The surface our nanobody covers is mostly helical, with a short stretch of loop alongside, and it mixes exposed leucines with a run of glutamates. It belongs to a bacteriocin immunity protein from Clostridium.

Here is that target: MKREKISIEEQAELLLNEFKEMYEPKNKIIDEIILKEQNNLSKGEIPQVVLKHVVVAIYRVVFIEKVTVGDSAYKLLQRMDKLSRSNGWLPFGIVNPF

And here is the starting nanobody: EVQLVESGGGLVKPGGSLRLSCAASGFTLSLRWIAWFRQAPGKEREFVSKIKLKGRTRYADSVKGRFTISRDNAKNSLYLQMNSLRAEDTAVYYCARESVLEFGDPGIWGQGTLVTVSS

A model of the two together, with the target as the first chain:
């Protein structure tokens, strides 16, 4: 099958993996947030809820602790935030050119 | 630095075999969707095979049954075992990583390795 849709759960998994490896400077509190929510996702929690929790918690750390995650990582947070607000019965997957 | 480096290309007779390698650096390969593409002279780059996070694989119809994608997480490397090679398999082979910022576009490519299948 040349063109398959990427589910919101798969998108969330990939975004969390990329964020955890990409963000700089590394921060123990941020790592703990990501690991907790990766675990919640693997246990079957709703992907939109997981992503909302991540976005809210990380921005809170950024503001309270006066830290940054880096420009590329902020773009990932924006992507997570958009995906967390996916309403409706089913977000349609992205057609994958792979 | 995020890099993908292909190797293992060469000249082989029809019916022969080759094993391509793709070494990843700067990221954990098993945490991404990784794929092989190829481009024959004068043609567009085409999908060959991919491997997903949990190891599920997909193949283009033209290579199904002859090519096998695999990875070695300890070596952070992707492989393509190519068997029963045909002249139409002649191409530059690339490994590529899915971009999470622009899903649907491969974001990172290797330099390519040339495979020539000829008598």
């Amino acid at each position: 099958m040349k063109r398959e849709k990427i589910s919101i759960e798969e998108q969330a998994e990939l975004l969390l993996n990329e964020f955890k490896e990409m963000y700089e400077p590394k921060n123990k509190i941020i790592d703990e947030i990501i690991l907790k929510e990766q675990n919640n996702l693997s246990k079957g929690e709703i992907p939109q809820v997981v992503l909302k929790h991540v976005v809210v918690a990380i921005y809170r750390v950024v503001f309270i602790e006066k830290v940054t995650v880096g420009d590329s990582a902020y773009k990932l947070l924006q992507r997570m935030d958009k995906l967390s607000r996916s309403n409706g019965w089913l977000p349609f997957g992205i057609v994958n050119p792979f | 630095e995020v890099q993908l480096v292909e190797s293992g290309g060469g000249l082989v007779k029809p019916g022969g075999s080759l094993r391509l390698s793709c070494a990843a650096s700067g990221f954990t390969l098993s945490l991404r969707w990784i794929a092989w593409f190829r481009q024959a002279p004068g043609k567009e780059r085409e999908f060959v095979s991919k491997i997903k996070l949990k190891g599920r694989t997909r193949y283009a119809d033209s290579v199904k049954g002859r090519f096998t994608i695999s990875r070695d997480n300890a070596k952070n490397s992707l492989y393509l075992q190519m068997n029963s090679l045909r002249a139409e398999d002649t191409a530059v082979y690339y490994c590529a990583r899915e971009s999470v910022l622009e899903f649907g576009d491969p974001g990172i490519w290797g330099q390519g390795t040339l495979v020539t299948v000829s008598s």

Every structure and binding change we will discuss is computed by a model, with nothing measured. Residues are numbered sequentially along each chain, without an antibody scheme.

At the outset, the binder's CDR1 loop meets target N17, E18 and E21, CDR2 forms salt bridges with target E4 and E10, and CDR3 lies over target L14 and L15. Each round makes one mutation in the best design so far, which we call the parent sequence.

We begin in CDR1 with W to I at position 33, which is predicted to favor binding. The tryptophan rests against target I6, E10 and L14. Isoleucine keeps the two hydrophobic partners and lets go of the glutamate, while binder E98 gains contact with target I6. A smaller side chain may fit this patch more comfortably. I33 joins the parent sequence.

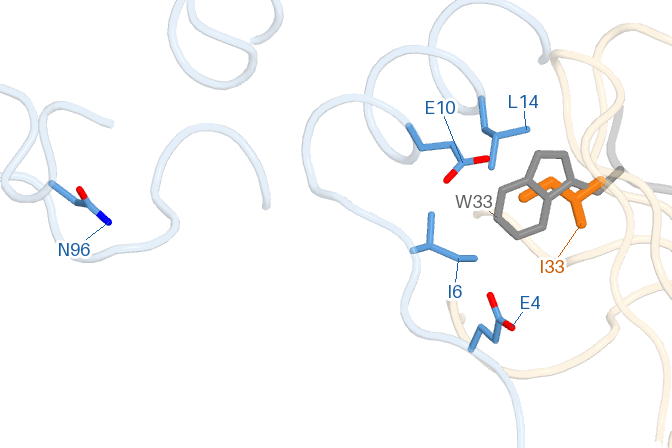
W to I at position 33, with the old side chain gray, the new one orange, and target residues including I6, E10 and L14 blue. Throughout, dashed lines are the polar contacts of just the one model drawn; the text goes by what most predictions agree on, which may be fewer bonds.

Should V to S at position 100 be adopted, we expect the target to be held far more weakly. This CDR3 valine nestles against target L14, L15 and E18, and with serine the model cannot place the binder reliably. A small polar group is probably poor cover for leucines. We keep valine.

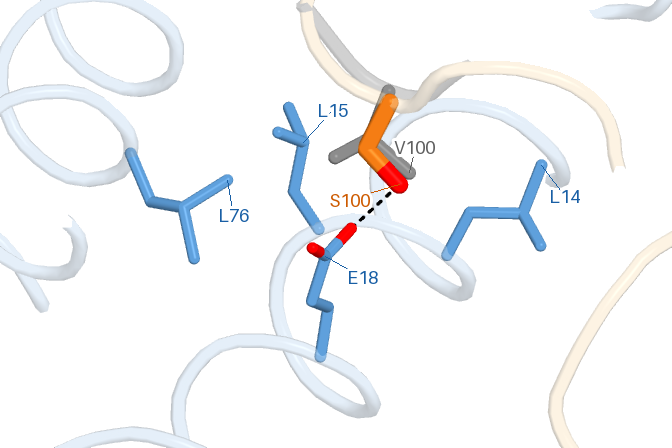
V to S at position 100, beside target L14, L15 and E18.

In this model, I to R at position 33 appears to leave binding about where it was. Arginine still touches target I6 and L14, adds a salt bridge to target E10, and reaches target F98 as the binder shifts. However, binder K52 loses its own bridge to that glutamate, so gains and losses may cancel. Isoleucine stays.

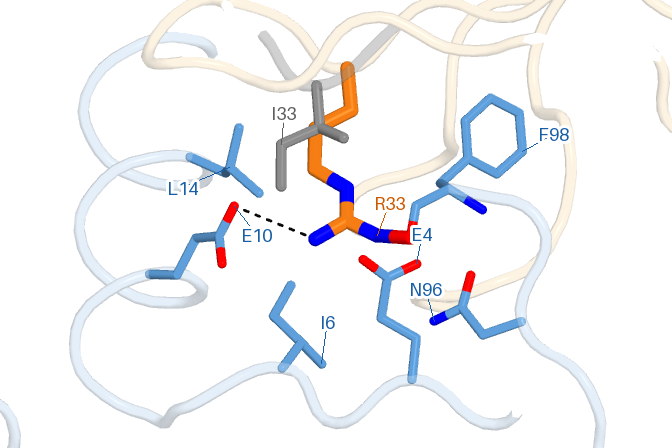
I to R at position 33, with target I6, E10, L14 and F98.

Predicted binding under F to L at position 103 is severely impaired. The phenylalanine, in CDR3, spans target I6, Q11, L14 and L15, whereas leucine yields no trustworthy arrangement of the complex. Hydrophobicity alone seems insufficient here, and the mutation is dropped.

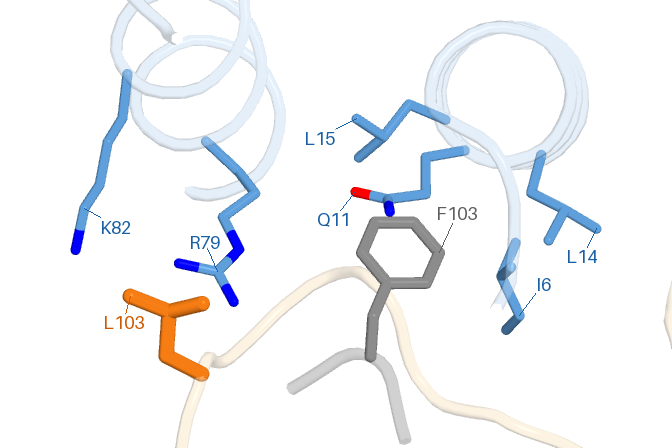
F to L at position 103, laid onto the parent's pose near target I6, Q11, L14 and L15.

Our model estimates that G to E at position 104 diminishes binding. This CDR3 glycine only grazes target R3 and I6, and glutamate finds no lasting partner. Yet the binder moves, and its F103 loses target Q11 and L14, suggesting an indirect cost through the loop's shape. We keep glycine.

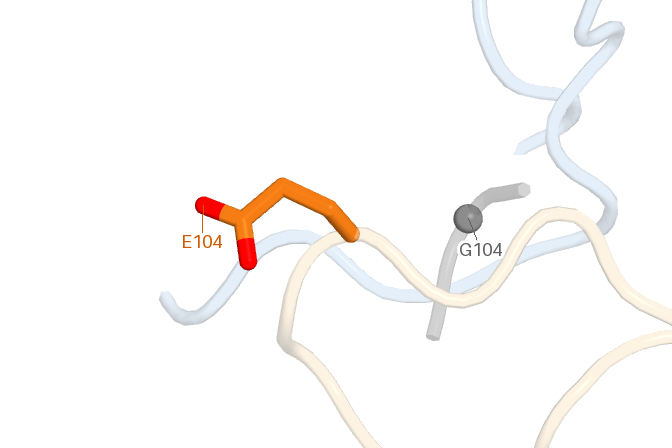
G to E at position 104, with the old binder laid onto the new pose and no target residue close enough to draw.

The K to R change at position 52, in CDR2, is predicted to help binding. Lysine in the parent sequence forms a salt bridge with target E10. Arginine bridges both E4 and E10 of the target and also leans on its I6. The broad guanidinium group plausibly serves two carboxylates better than a single amine does. R52 is carried forward.

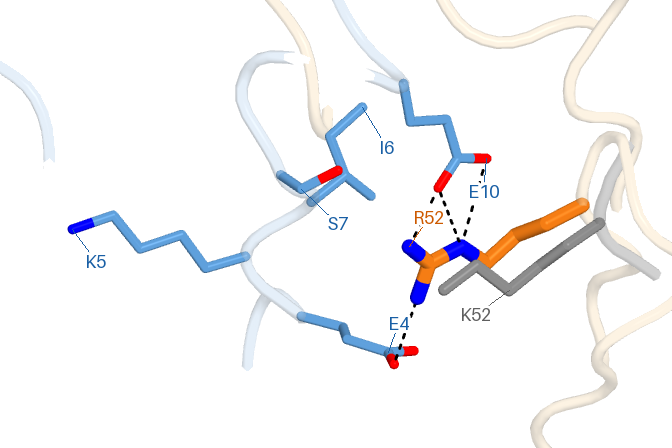
K to R at position 52, with target E4, I6 and E10.

Applied to this parent sequence, F to M at position 103 strongly disfavors modelled binding. The ring now touches target I6, Q11 and L14, and methionine keeps the first two but misses L14. A flexible chain apparently cannot replace the flat aromatic face, so phenylalanine remains.

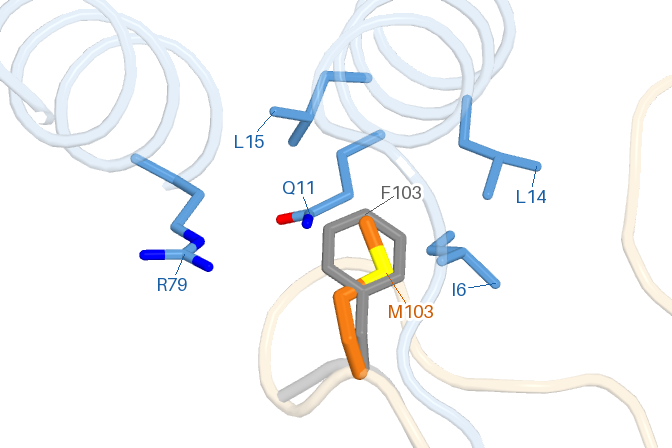
F to M at position 103, near target I6, Q11 and L14.

If we adopt T to N at position 28, in CDR1, the predicted hold on the target is much weaker. Threonine hydrogen-bonds to target E21 through both backbone and side chain, while asparagine retains only the backbone bond. Both residues are polar, so the hydroxyl's exact placement probably matters. Threonine stays.

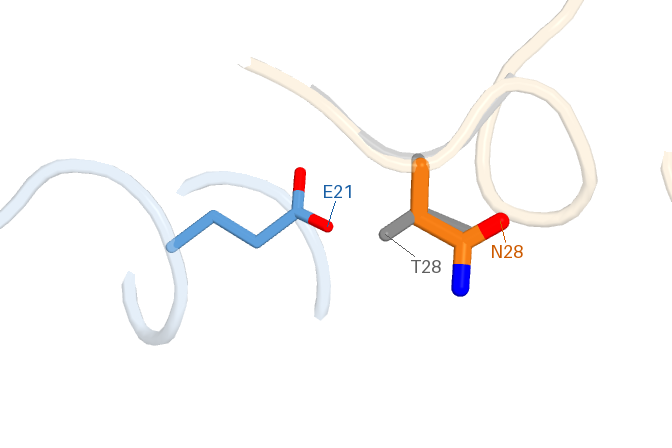
T to N at position 28, beside target E21.

In the model, F to W at position 103 appears to make a worse binder. Tryptophan keeps target I6, Q11 and L14 and even adds hydrogen bonds to target R3 and Q11, although binder R52 loses its packing against target E10. The penalty is milder than with leucine or methionine, which suggests a site that prefers a ring but handles extra bulk poorly. We leave it behind.

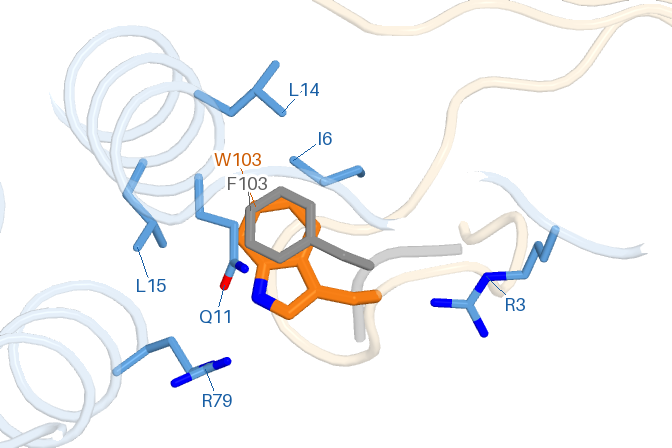
F to W at position 103, with target R3, I6, Q11 and L14.

With R to F at position 32, computed binding is impaired. This CDR1 arginine forms salt bridges with target E18 and E21. Phenylalanine lies against target N17 and E18 but offers no charge. Nearby, binder R97 switches from target E18 to E21, and binder T28 loses its hydrogen bonds. This acidic patch seems to suit the arginine, which we retain.

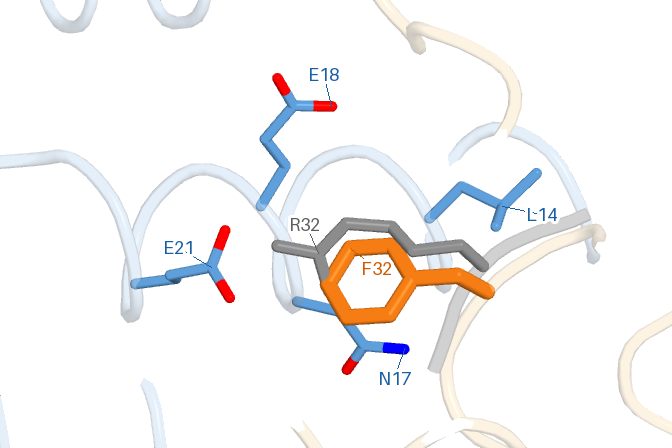
R to F at position 32, near target N17, E18 and E21.

In the next round, the model estimates that G to Q at position 104 reduces binding. Neither residue holds a steady contact with the target, but binder F103 again comes away from target L14. Since glutamine is neutral, charge alone is unlikely to explain the earlier glutamate result. The parent sequence stands.

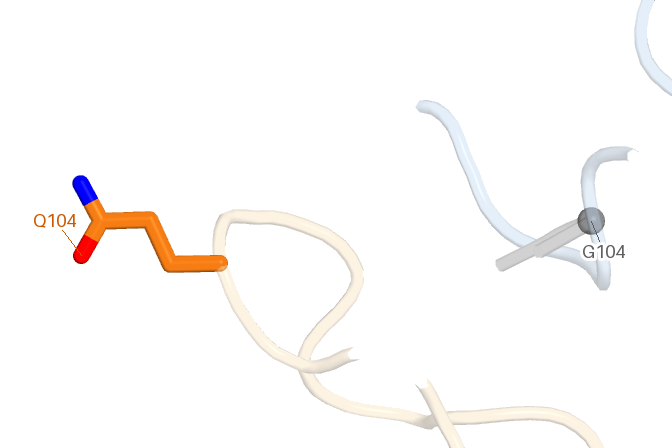
G to Q at position 104, with the old binder laid onto the new pose and no target residue within drawing range.

The V to L change at position 100 badly hurts predicted binding. Leucine keeps valine's partners and adds target F92, but the binder shifts and its F103 loses target I6, Q11 and L14. One extra carbon may be enough to pry the neighboring ring from its seat. Valine stays.

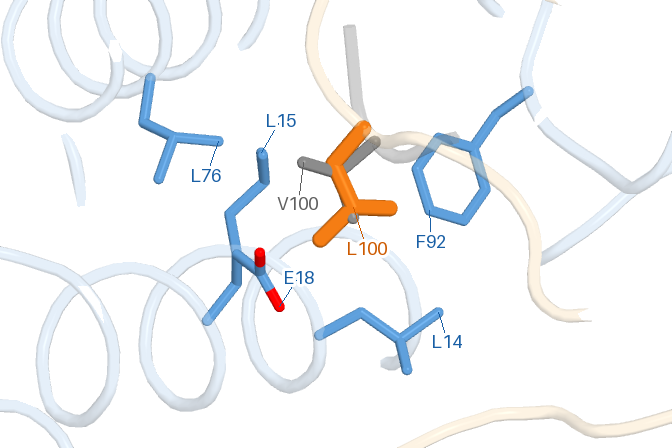
V to L at position 100, with target L14, L15, E18 and F92.

Introduced into the parent sequence, G to L at position 104 heavily disfavors binding in the model. Glycine has no stable target contact to lose, yet leucine leaves the binder without a dependable placement. Acidic, polar and hydrophobic replacements all fall short, so the loop probably needs glycine's small size or backbone freedom, and we keep it.

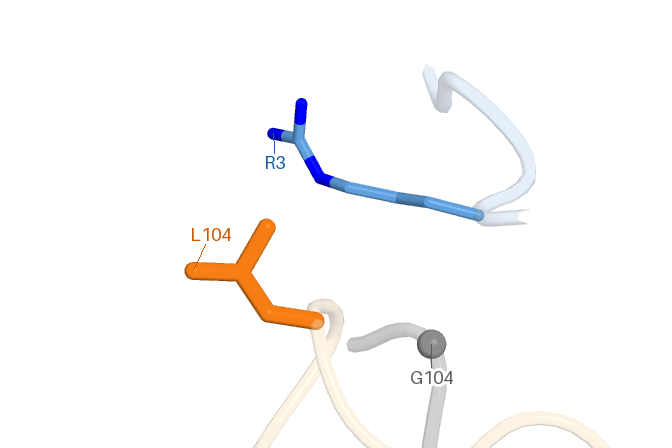
G to L at position 104, near target R3.

Should we take L to T at position 101, the target is expected to be held more weakly. This CDR3 leucine lies along target R79, while threonine merely brushes target L76 and R79. An arginine's stem offers nonpolar surface, which the shorter side chain likely struggles to reach. Leucine remains.

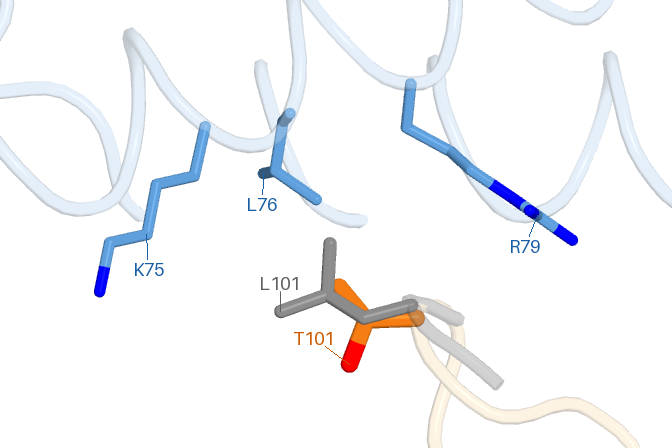
L to T at position 101, with target K75, L76 and R79.

In this model, P to Y at position 106 appears to leave the nanobody better at binding. Neither residue at this CDR3 site engages the target consistently, but binder L101 gains contact with target K75. Removing proline may let the loop settle differently, though the contacts do not establish the cause. Y106 enters the parent sequence.

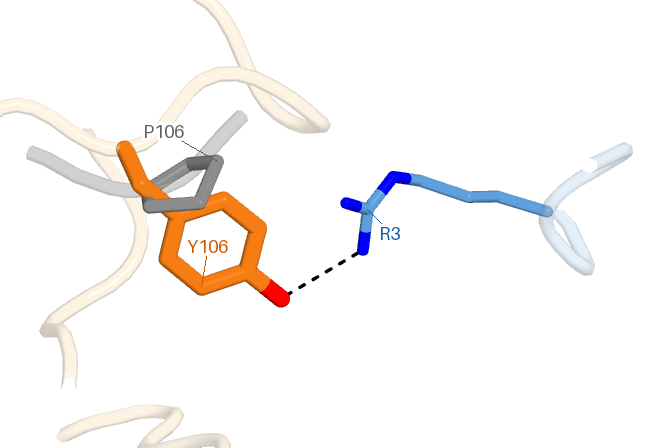
P to Y at position 106, with target R3.

Predicted binding under R to K at position 97 is improved. At the base of CDR3, both residues form a salt bridge with target E18, so the contacts do not explain the preference. We carry K97 forward.

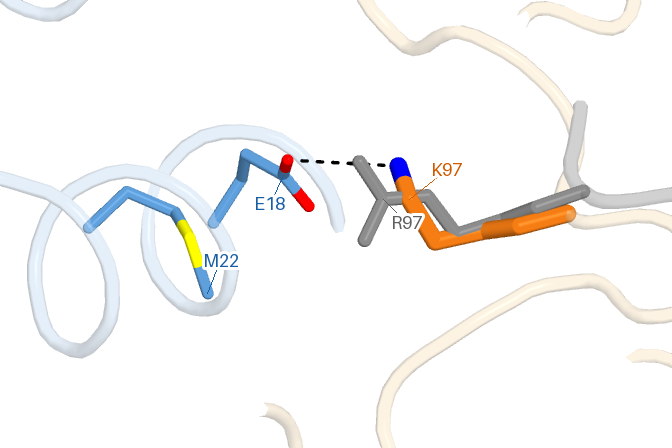
R to K at position 97, near target E18 and M22.

Our model estimates that R to N at position 58 leaves binding essentially unchanged. The CDR2 arginine only skims target K2 and E4. Asparagine hydrogen-bonds to that glutamate, while binder R52 stops packing against it, perhaps an even trade. Arginine stays.

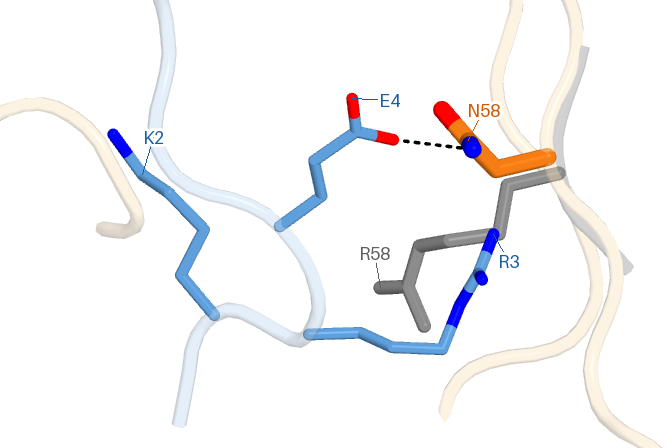
R to N at position 58, with target K2, R3 and E4.

The L to H change at position 53, also in CDR2, is roughly neutral for predicted binding. Leucine touches target E10, E13 and L14. Histidine swaps the packing on E13 for a hydrogen bond and keeps the rest, so this partly polar spot seems to accept either. We keep leucine.

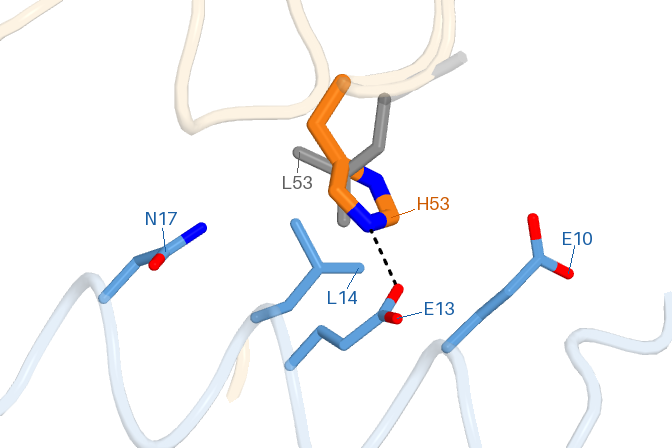
L to H at position 53, beside target E10, E13 and L14.

The best variant in the series therefore carries I33, R52, K97 and Y106. It is predicted to bind far better than the start, and the model is confident of its interface.

Here is its sequence: EVQLVESGGGLVKPGGSLRLSCAASGFTLSLRIIAWFRQAPGKEREFVSKIRLKGRTRYADSVKGRFTISRDNAKNSLYLQMNSLRAEDTAVYYCAKESVLEFGDYGIWGQGTLVTVSS

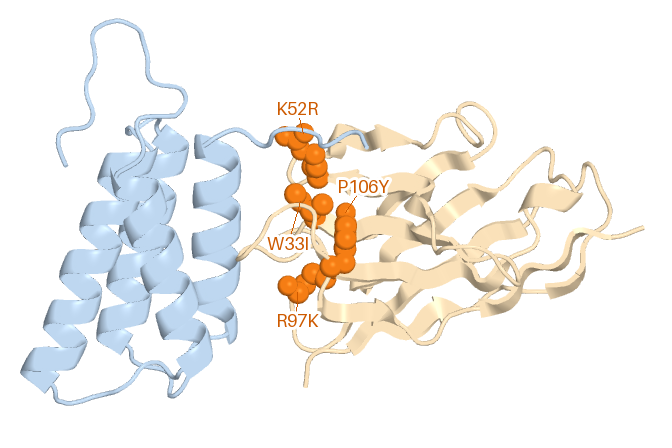
The whole final complex, with the target pale blue, the binder pale orange, and side chains that differ from the start as orange spheres.

So what does this target want from a binder? Over its hydrophobic I6, L14 and L15, the predictions favor closely sized side chains: valine at binder position 100, phenylalanine at 103, and isoleucine at 33, where arginine does about as well. Binder L101 extends that cover to target K75, L76 and R79.

For the surrounding glutamates, they favor positive charge and well-placed hydrogen bonds: binder R52 for target E4 and E10, binder R32 for target E18 and E21, binder K97 for target E18, and binder T28 for target E21. Within CDR3 they prefer glycine at 104 and tyrosine over proline at 106, while binder positions 53 and 58 show some latitude.

What the predictions advise against is removing the binder's charge at 32 or hydroxyl at 28, putting small polar residues at 100 or 101, enlarging 100 or 103, giving up the ring at 103, or adding a side chain at 104.